# Substitutions in a minibinder against an AsnC-type protein

The target is an HTH asnC-type domain-containing protein from Pseudonocardiaceae.

Target sequence: MDAIDRTILTELISDGRLSFRDLAARVRLSPTATAERVRRLQETGVISGFRAEVDLAALGRPLRAFIDVRLRPGPDHAELEAGLLDQPAVLGGVHVTGRWDYTLTVACRDVAELDELVMAMPRDHGVVEMNTRLVLRELAGSGVDAVTRLLG

Starting minibinder: SDDNPVISFPYKGKEGKLIKLLKQLEELSKKDRKDEKVKKEIRNIIKQIFRLVFEIRGKKDEEVLELMAELMVEVLGLDEKVLKEVAEEVLEES

Modelled complex:
């Protein structure tokens, strides 16, 4: 990955809707050469995708939380993991070190939905210990700006 | 006397207790808010929530309390005036 590729990534991280013409002007290449570089970055997986950022509160899901879970011992963790992720309010999760097995990210419409989600964990999903932490505020500049700093 | 020694899972610990209090508050918020008994119960649970927030934080964290109050307005539709009054009462506790 060369300096031109790093500039392309920086520009697209800042504005993923840039046309190849606009991007090409910024990196001082032809639109065709620019498009070929973007295609290669996508094919090699350096660009993993383009996505809209969506405000979950605007979708009626303002109650966000992290749920740490520990599963019962046994051979069925793959099935339990899949079940955890298949729940309607669960946005995603990670497998972690420490006393917990997973931390799930959730977004709920209200407390009743969060309560049902939490109650379902031990009932339906093999969870033997859990901890729910409410998200109060997302820190400014998280995510996109951090990646730009890594590109130098 | 119920001899149930088991802590109600999954509301174990301070974070779980917070969710349980929010659930109780949400149920109360659907009742007639002009009823003086309901108003008193709402204020009492808000007070318990704010004290628990301070316990979770390990200090009287006014910023976190304000953020928690904002969440309660957004999620539960509670009156900002009531939340401010209860916050001031809890902040004045020793």

All structures and binding outcomes here are computed, not measured.

## V6E and L67E

Binder V6 has no steady target contact, while L67, in helix 4, packs against target L136 and R137. The predicted affinity flag for V6E/L67E reads up.

E67 keeps both contacts and adds a salt bridge to R137, the likely source of the gain, since E6 makes no steady contact. Binder E15 loses target R133. This variant becomes the template, the design that subsequent substitutions build on.

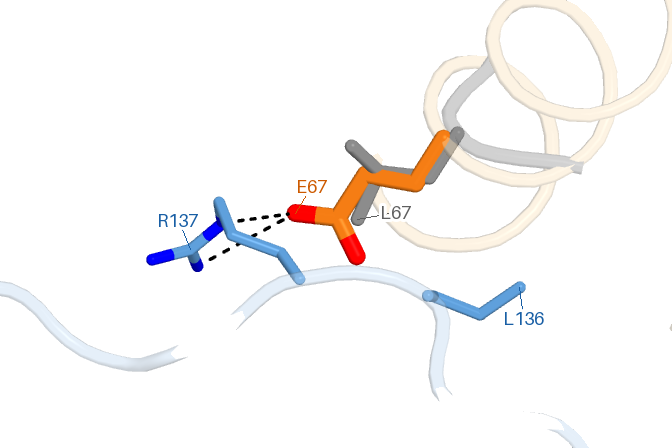
L67E beside target L136 and R137, with the old side chain gray, the new one orange and target residues blue. These views use one predicted model apiece and draw its polar contacts as dashes; the text follows the consensus of the predictions, so the two can differ.

## E67A and V75S

In helix 4, E67 pairs with target R137 and V75 rests on target P62 and L63. Following E67A/V75S, predicted binding is greatly reduced.

A67 reaches only L136, and S75 hardly meets its partners. Losing the charge pair, the nonpolar packing or both could explain the drop. The template stays.

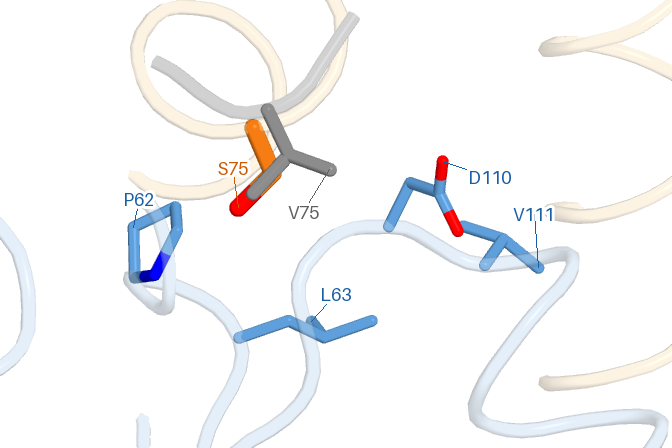
V75S with target P62, L63, D110 and V111.

## E26W and M68S

E26, in helix 2, packs against target V111 and hydrogen-bonds to the V111 and A112 backbone, but lies near the like-charged D110. Binder M68 touches target L136. Engineered into the template, E26W/M68S greatly loosens modelled binding.

The variant cannot be placed reliably and is dropped. Tryptophan may crowd the site, or serine may weaken helix 4's packing.

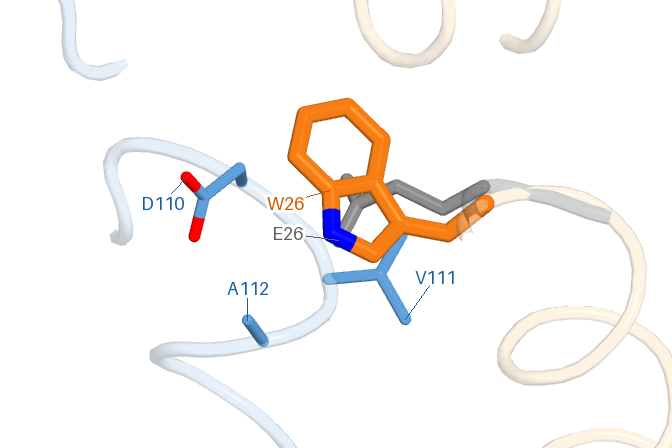
E26W near target D110, V111 and A112, with the variant laid onto the earlier design's pose.

## F9V

F9, in helix 1, lies against target P122 and strand residues V128, E129 and M130. Judged against the template, F9V's predicted hold is neither firmer nor looser.

V9 reaches the same residues, suggesting that an aromatic ring is unnecessary. Binder P10 loses target M130, and Y11 loses V118. The substitution is not kept.

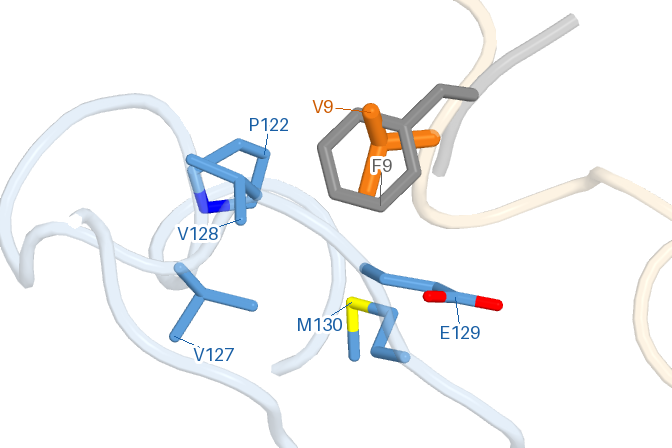
F9V with target P122, V127, V128, E129 and M130.

## F9I and P10M

Beside F9 and its patch around the target strand, loop residue P10 covers target V118, M119, P122 and M130. The comment on F9I/P10M: seems to hurt predicted binding.

I9 retains only V128 and M130, and M10 only V118 and M119. Binder E6 gains P122, but Y11 loses its packing on V118 and M119. Removing proline's rigidity may unsettle the loop, though this pair cannot separate the two substitutions. The template stands.

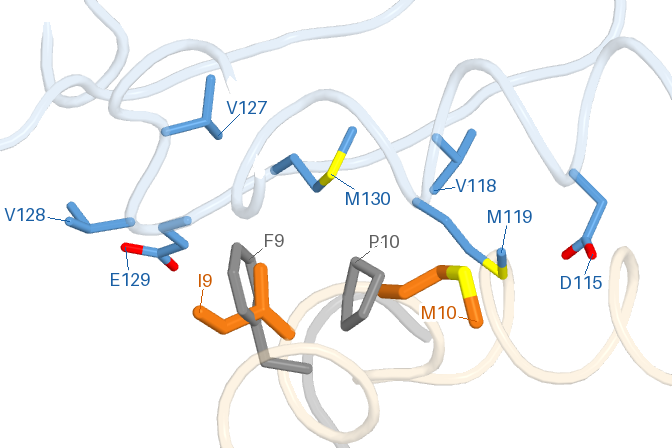
F9I and P10M with target D115, V118, M119 and V127 through M130.

## P10A and Y11F

P10 and Y11 both pack against target V118 and M119, and Y11 hydrogen-bonds to D115. The predicted affinity flag for P10A/Y11F reads down.

Neither new residue keeps a steady contact, although binder E15 gains target T132 and I19 gains D115. Without the proline ring and tyrosine hydroxyl, the loop probably anchors less well. Neither substitution is retained.

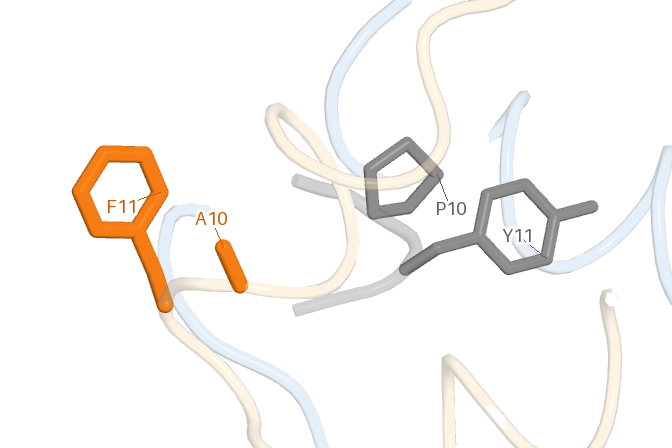
P10A and Y11F, with the old binder laid onto the new pose and no target residue close enough to draw.

## Y11W, L22I, V64L and E67D

Binder Y11 hydrogen-bonds to target D115, L22 packs against V111, V64 grazes L136, and E67 pairs with R137. Following these substitutions, computed binding is reduced.

W11 keeps the hydrogen bond but trades M119 for T132, D67 keeps the salt bridge, and L64 still only grazes L136. I22 just brushes V111 and L134; binder K23 gains V111, while L71 loses L63. With those polar links intact, poorer packing is a plausible cause. The template is unchanged.

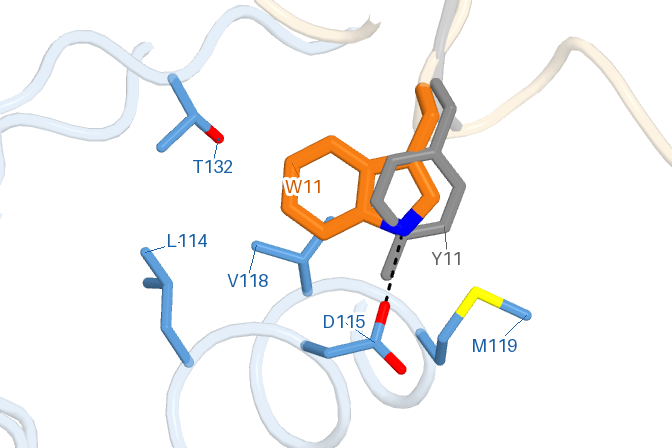
Y11W with target L114, D115, V118, M119 and T132.

## F9W, P10A, Y11F and L76F

Binder F9, P10 and Y11 span the target surface from D115 to M130, while L76 in helix 4 skims V111. Engineered into the template, this set loosens predicted binding.

W9 adds V127, F76 packs against V111, and binder K20 forms a salt bridge with D115. However, A10 keeps only M130, F11 packs without a hydrogen bond, and binder L71 and V75 lose L63 and P62, respectively. The new contacts apparently do not offset these losses, and the set is discarded.

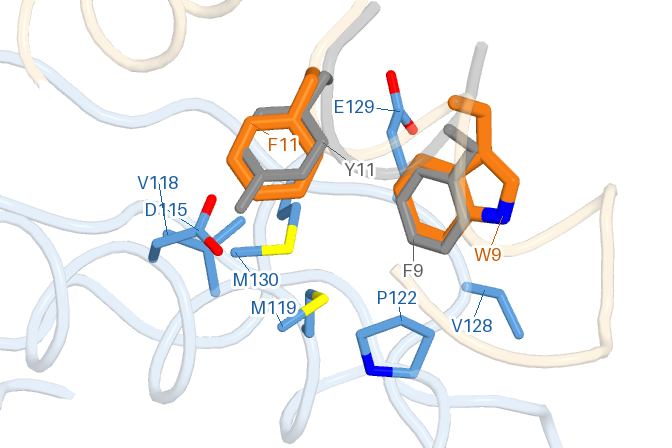
F9W and Y11F with target D115, V118, M119, P122 and V128 through M130.

## L18H, L22Y, E67D and E74M

In helix 2, L18 brushes target L134 and L22 contacts V111. In helix 4, E67 pairs with target R137 and E74 rests on P62. Judged against the template, this variant's modelled hold is far looser.

No dependable pose emerges, so contacts cannot explain the result. Replacing two leucines with polar rings might disrupt helix packing. The template stays.

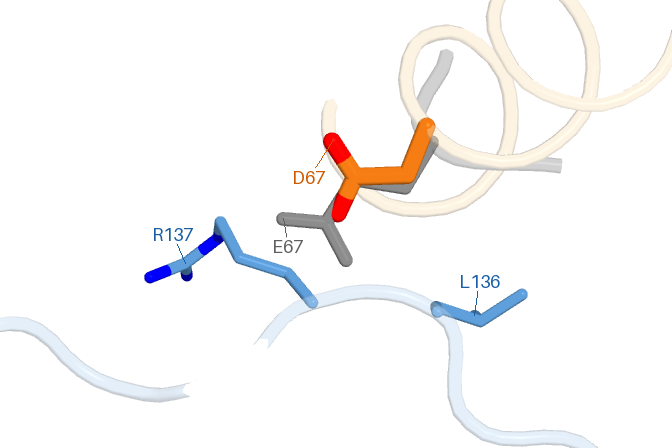
E67D near target L136 and R137, with the variant laid onto the earlier design's pose.

## K23P, E26K, M68K and L76F

Binder K23 forms a salt bridge with target D115, E26 bonds to the V111 and A112 backbone, M68 touches L136, and L76 skims V111. The comment on this set: seems to hurt predicted binding badly.

The pose is uncertain. Proline cannot form the salt bridge and tends to break helices, making K23P one suspect among several. Nothing carries forward.

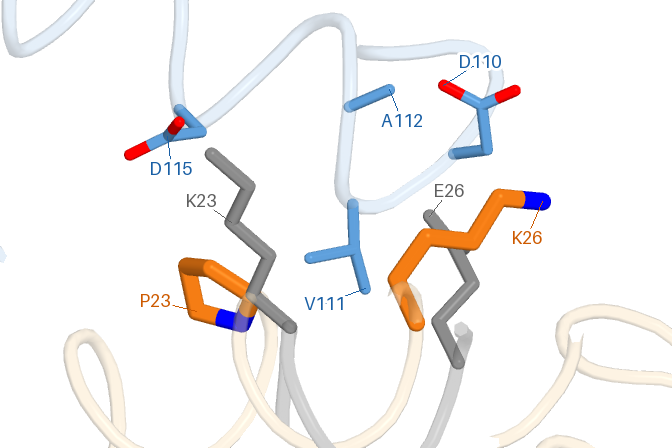
E26K and K23P with target D110, V111, A112 and D115.

## L18R and E63D

Binder L18 lightly contacts target L134, and E63 in helix 4 forms a salt bridge with R137. The predicted affinity flag for L18R/E63D reads sharply down.

No binding mode is trustworthy. Arginine may bring charge into a nonpolar site, or the shorter aspartate may miss R137. The template stands.

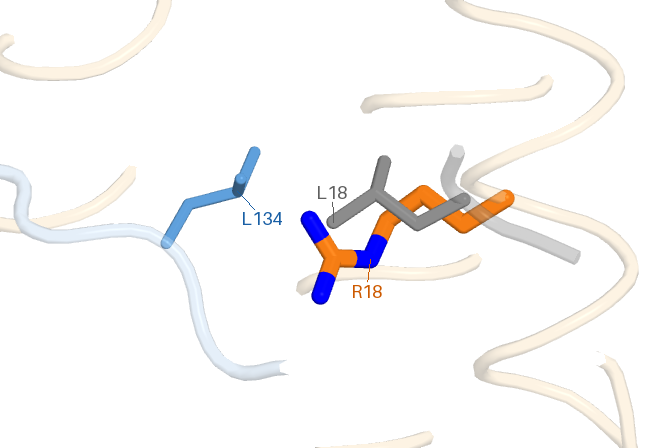
L18R near target L134, with the variant laid onto the earlier design's pose.

## F9I

F9, which contacts target P122, V128, E129 and M130, is now changed to isoleucine alone. Following F9I, predicted binding is enhanced, and this variant becomes the template.

I9 keeps the same partners and binder Y11 loses V118, so the contacts do not explain the gain. Isoleucine may fit more snugly than flat phenylalanine or smaller valine. The result also points to P10M as the liability in the earlier pairing.

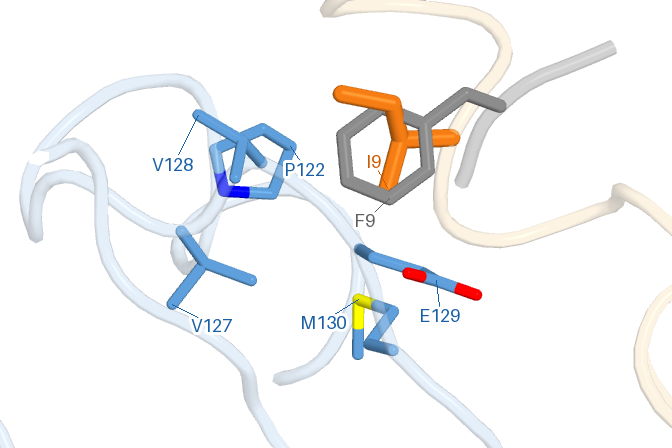
F9I with target P122, V127, V128, E129 and M130.

## L22A, E26Y, L71V and L76F

Binder L22 and E26 pack against target V111, L76 skims it, and L71 contacts L63 and L134. Engineered into the template, these substitutions greatly loosen computed binding.

The complex cannot be modelled with confidence. Shrinking two leucines may leave gaps, while the added rings may crowd V111. The variant is set aside.

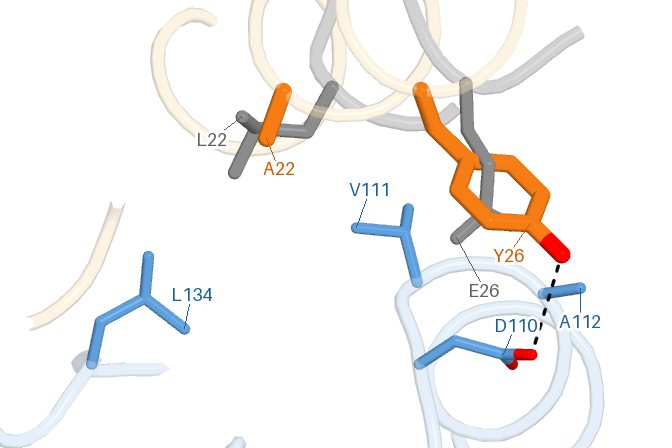
E26Y and L22A with target D110, V111, A112 and L134.

## K23R and E26F

Binder K23 pairs with target D115, and E26 hydrogen-bonds to the backbone near D110. Judged against the template, the K23R/E26F variant's predicted hold is looser.

R23 preserves the salt bridge, and both new residues pack against V111 and A112. F26 sheds the like-charge pairing along with the backbone bonds, and binder L71 loses L134. Added bulk here may be unfavorable. The template stays.

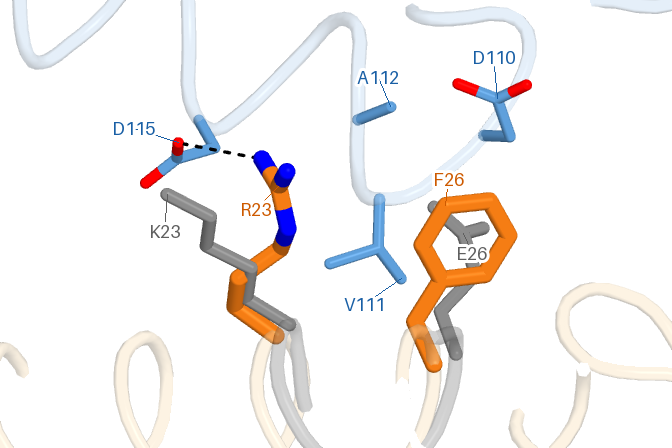
E26F and K23R with target D110, V111, A112 and D115.

## E15N, I19L, E26S and V64T

In helix 2, E15 hydrogen-bonds to target N131, I19 packs against T132 and L134, and E26 bonds to the backbone beside D110. Binder V64 grazes L136. The comment on this set: seems to help predicted binding.

N15 keeps its hydrogen bond, L19 shifts to L114 and V118, and T64 remains marginal. S26 still touches V111, losing both the backbone bonds and the like-charge pairing. Binder L22 loses V111, and V75 loses P62. Less repulsion or better seating of L19 could account for the gain, but neither is isolated. The whole set carries forward.

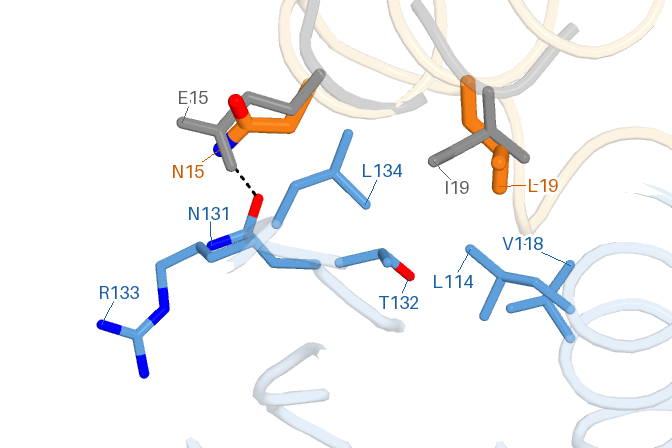
I19L and E15N with target L114, V118 and N131 through L134.

## What the predictions favor

The best design combines V6E, F9I, E15N, I19L, E26S, V64T and L67E. Its modelled interface is confident, and it is predicted to bind far better than the start.

Final minibinder: SDDNPEISIPYKGKNGKLLKLLKQLSELSKKDRKDEKVKKEIRNIIKQIFRLVFEIRGKKDEETLEEMAELMVEVLGLDEKVLKEVAEEVLEES

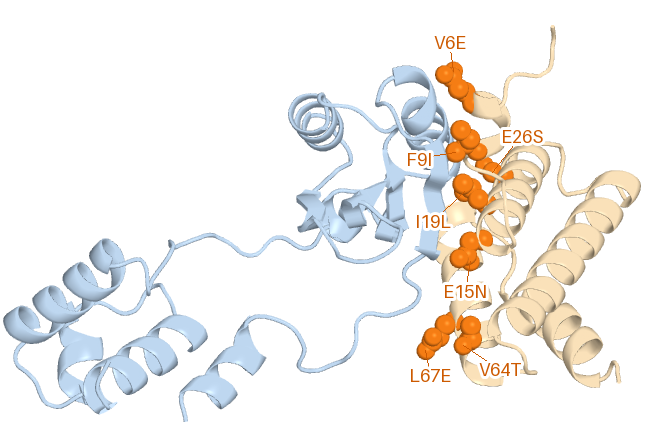
The final complex, with the target pale blue, the binder pale orange and side chains that differ from the start as orange spheres.

The predictions favor medium-sized nonpolar side chains on the target's hydrophobic patches. Binder I9 and P10 cover the surface around target P122 and M130, L19 meets L114 and V118, and L71 and V75 meet L63.

Polar partners complete the interface. Target D115 takes a hydrogen bond from binder Y11 and a salt bridge from K23, N131 bonds to N15, and R137 pairs with glutamates at binder positions 63 and 67. Near target D110, a small neutral residue at binder position 26 appears suitable.

The predictions disfavor replacing binder P10, removing the Y11 hydroxyl, placing large side chains at 26 or 76, and disturbing L18 or L22. These cautions come from combined substitutions, so each is tentative.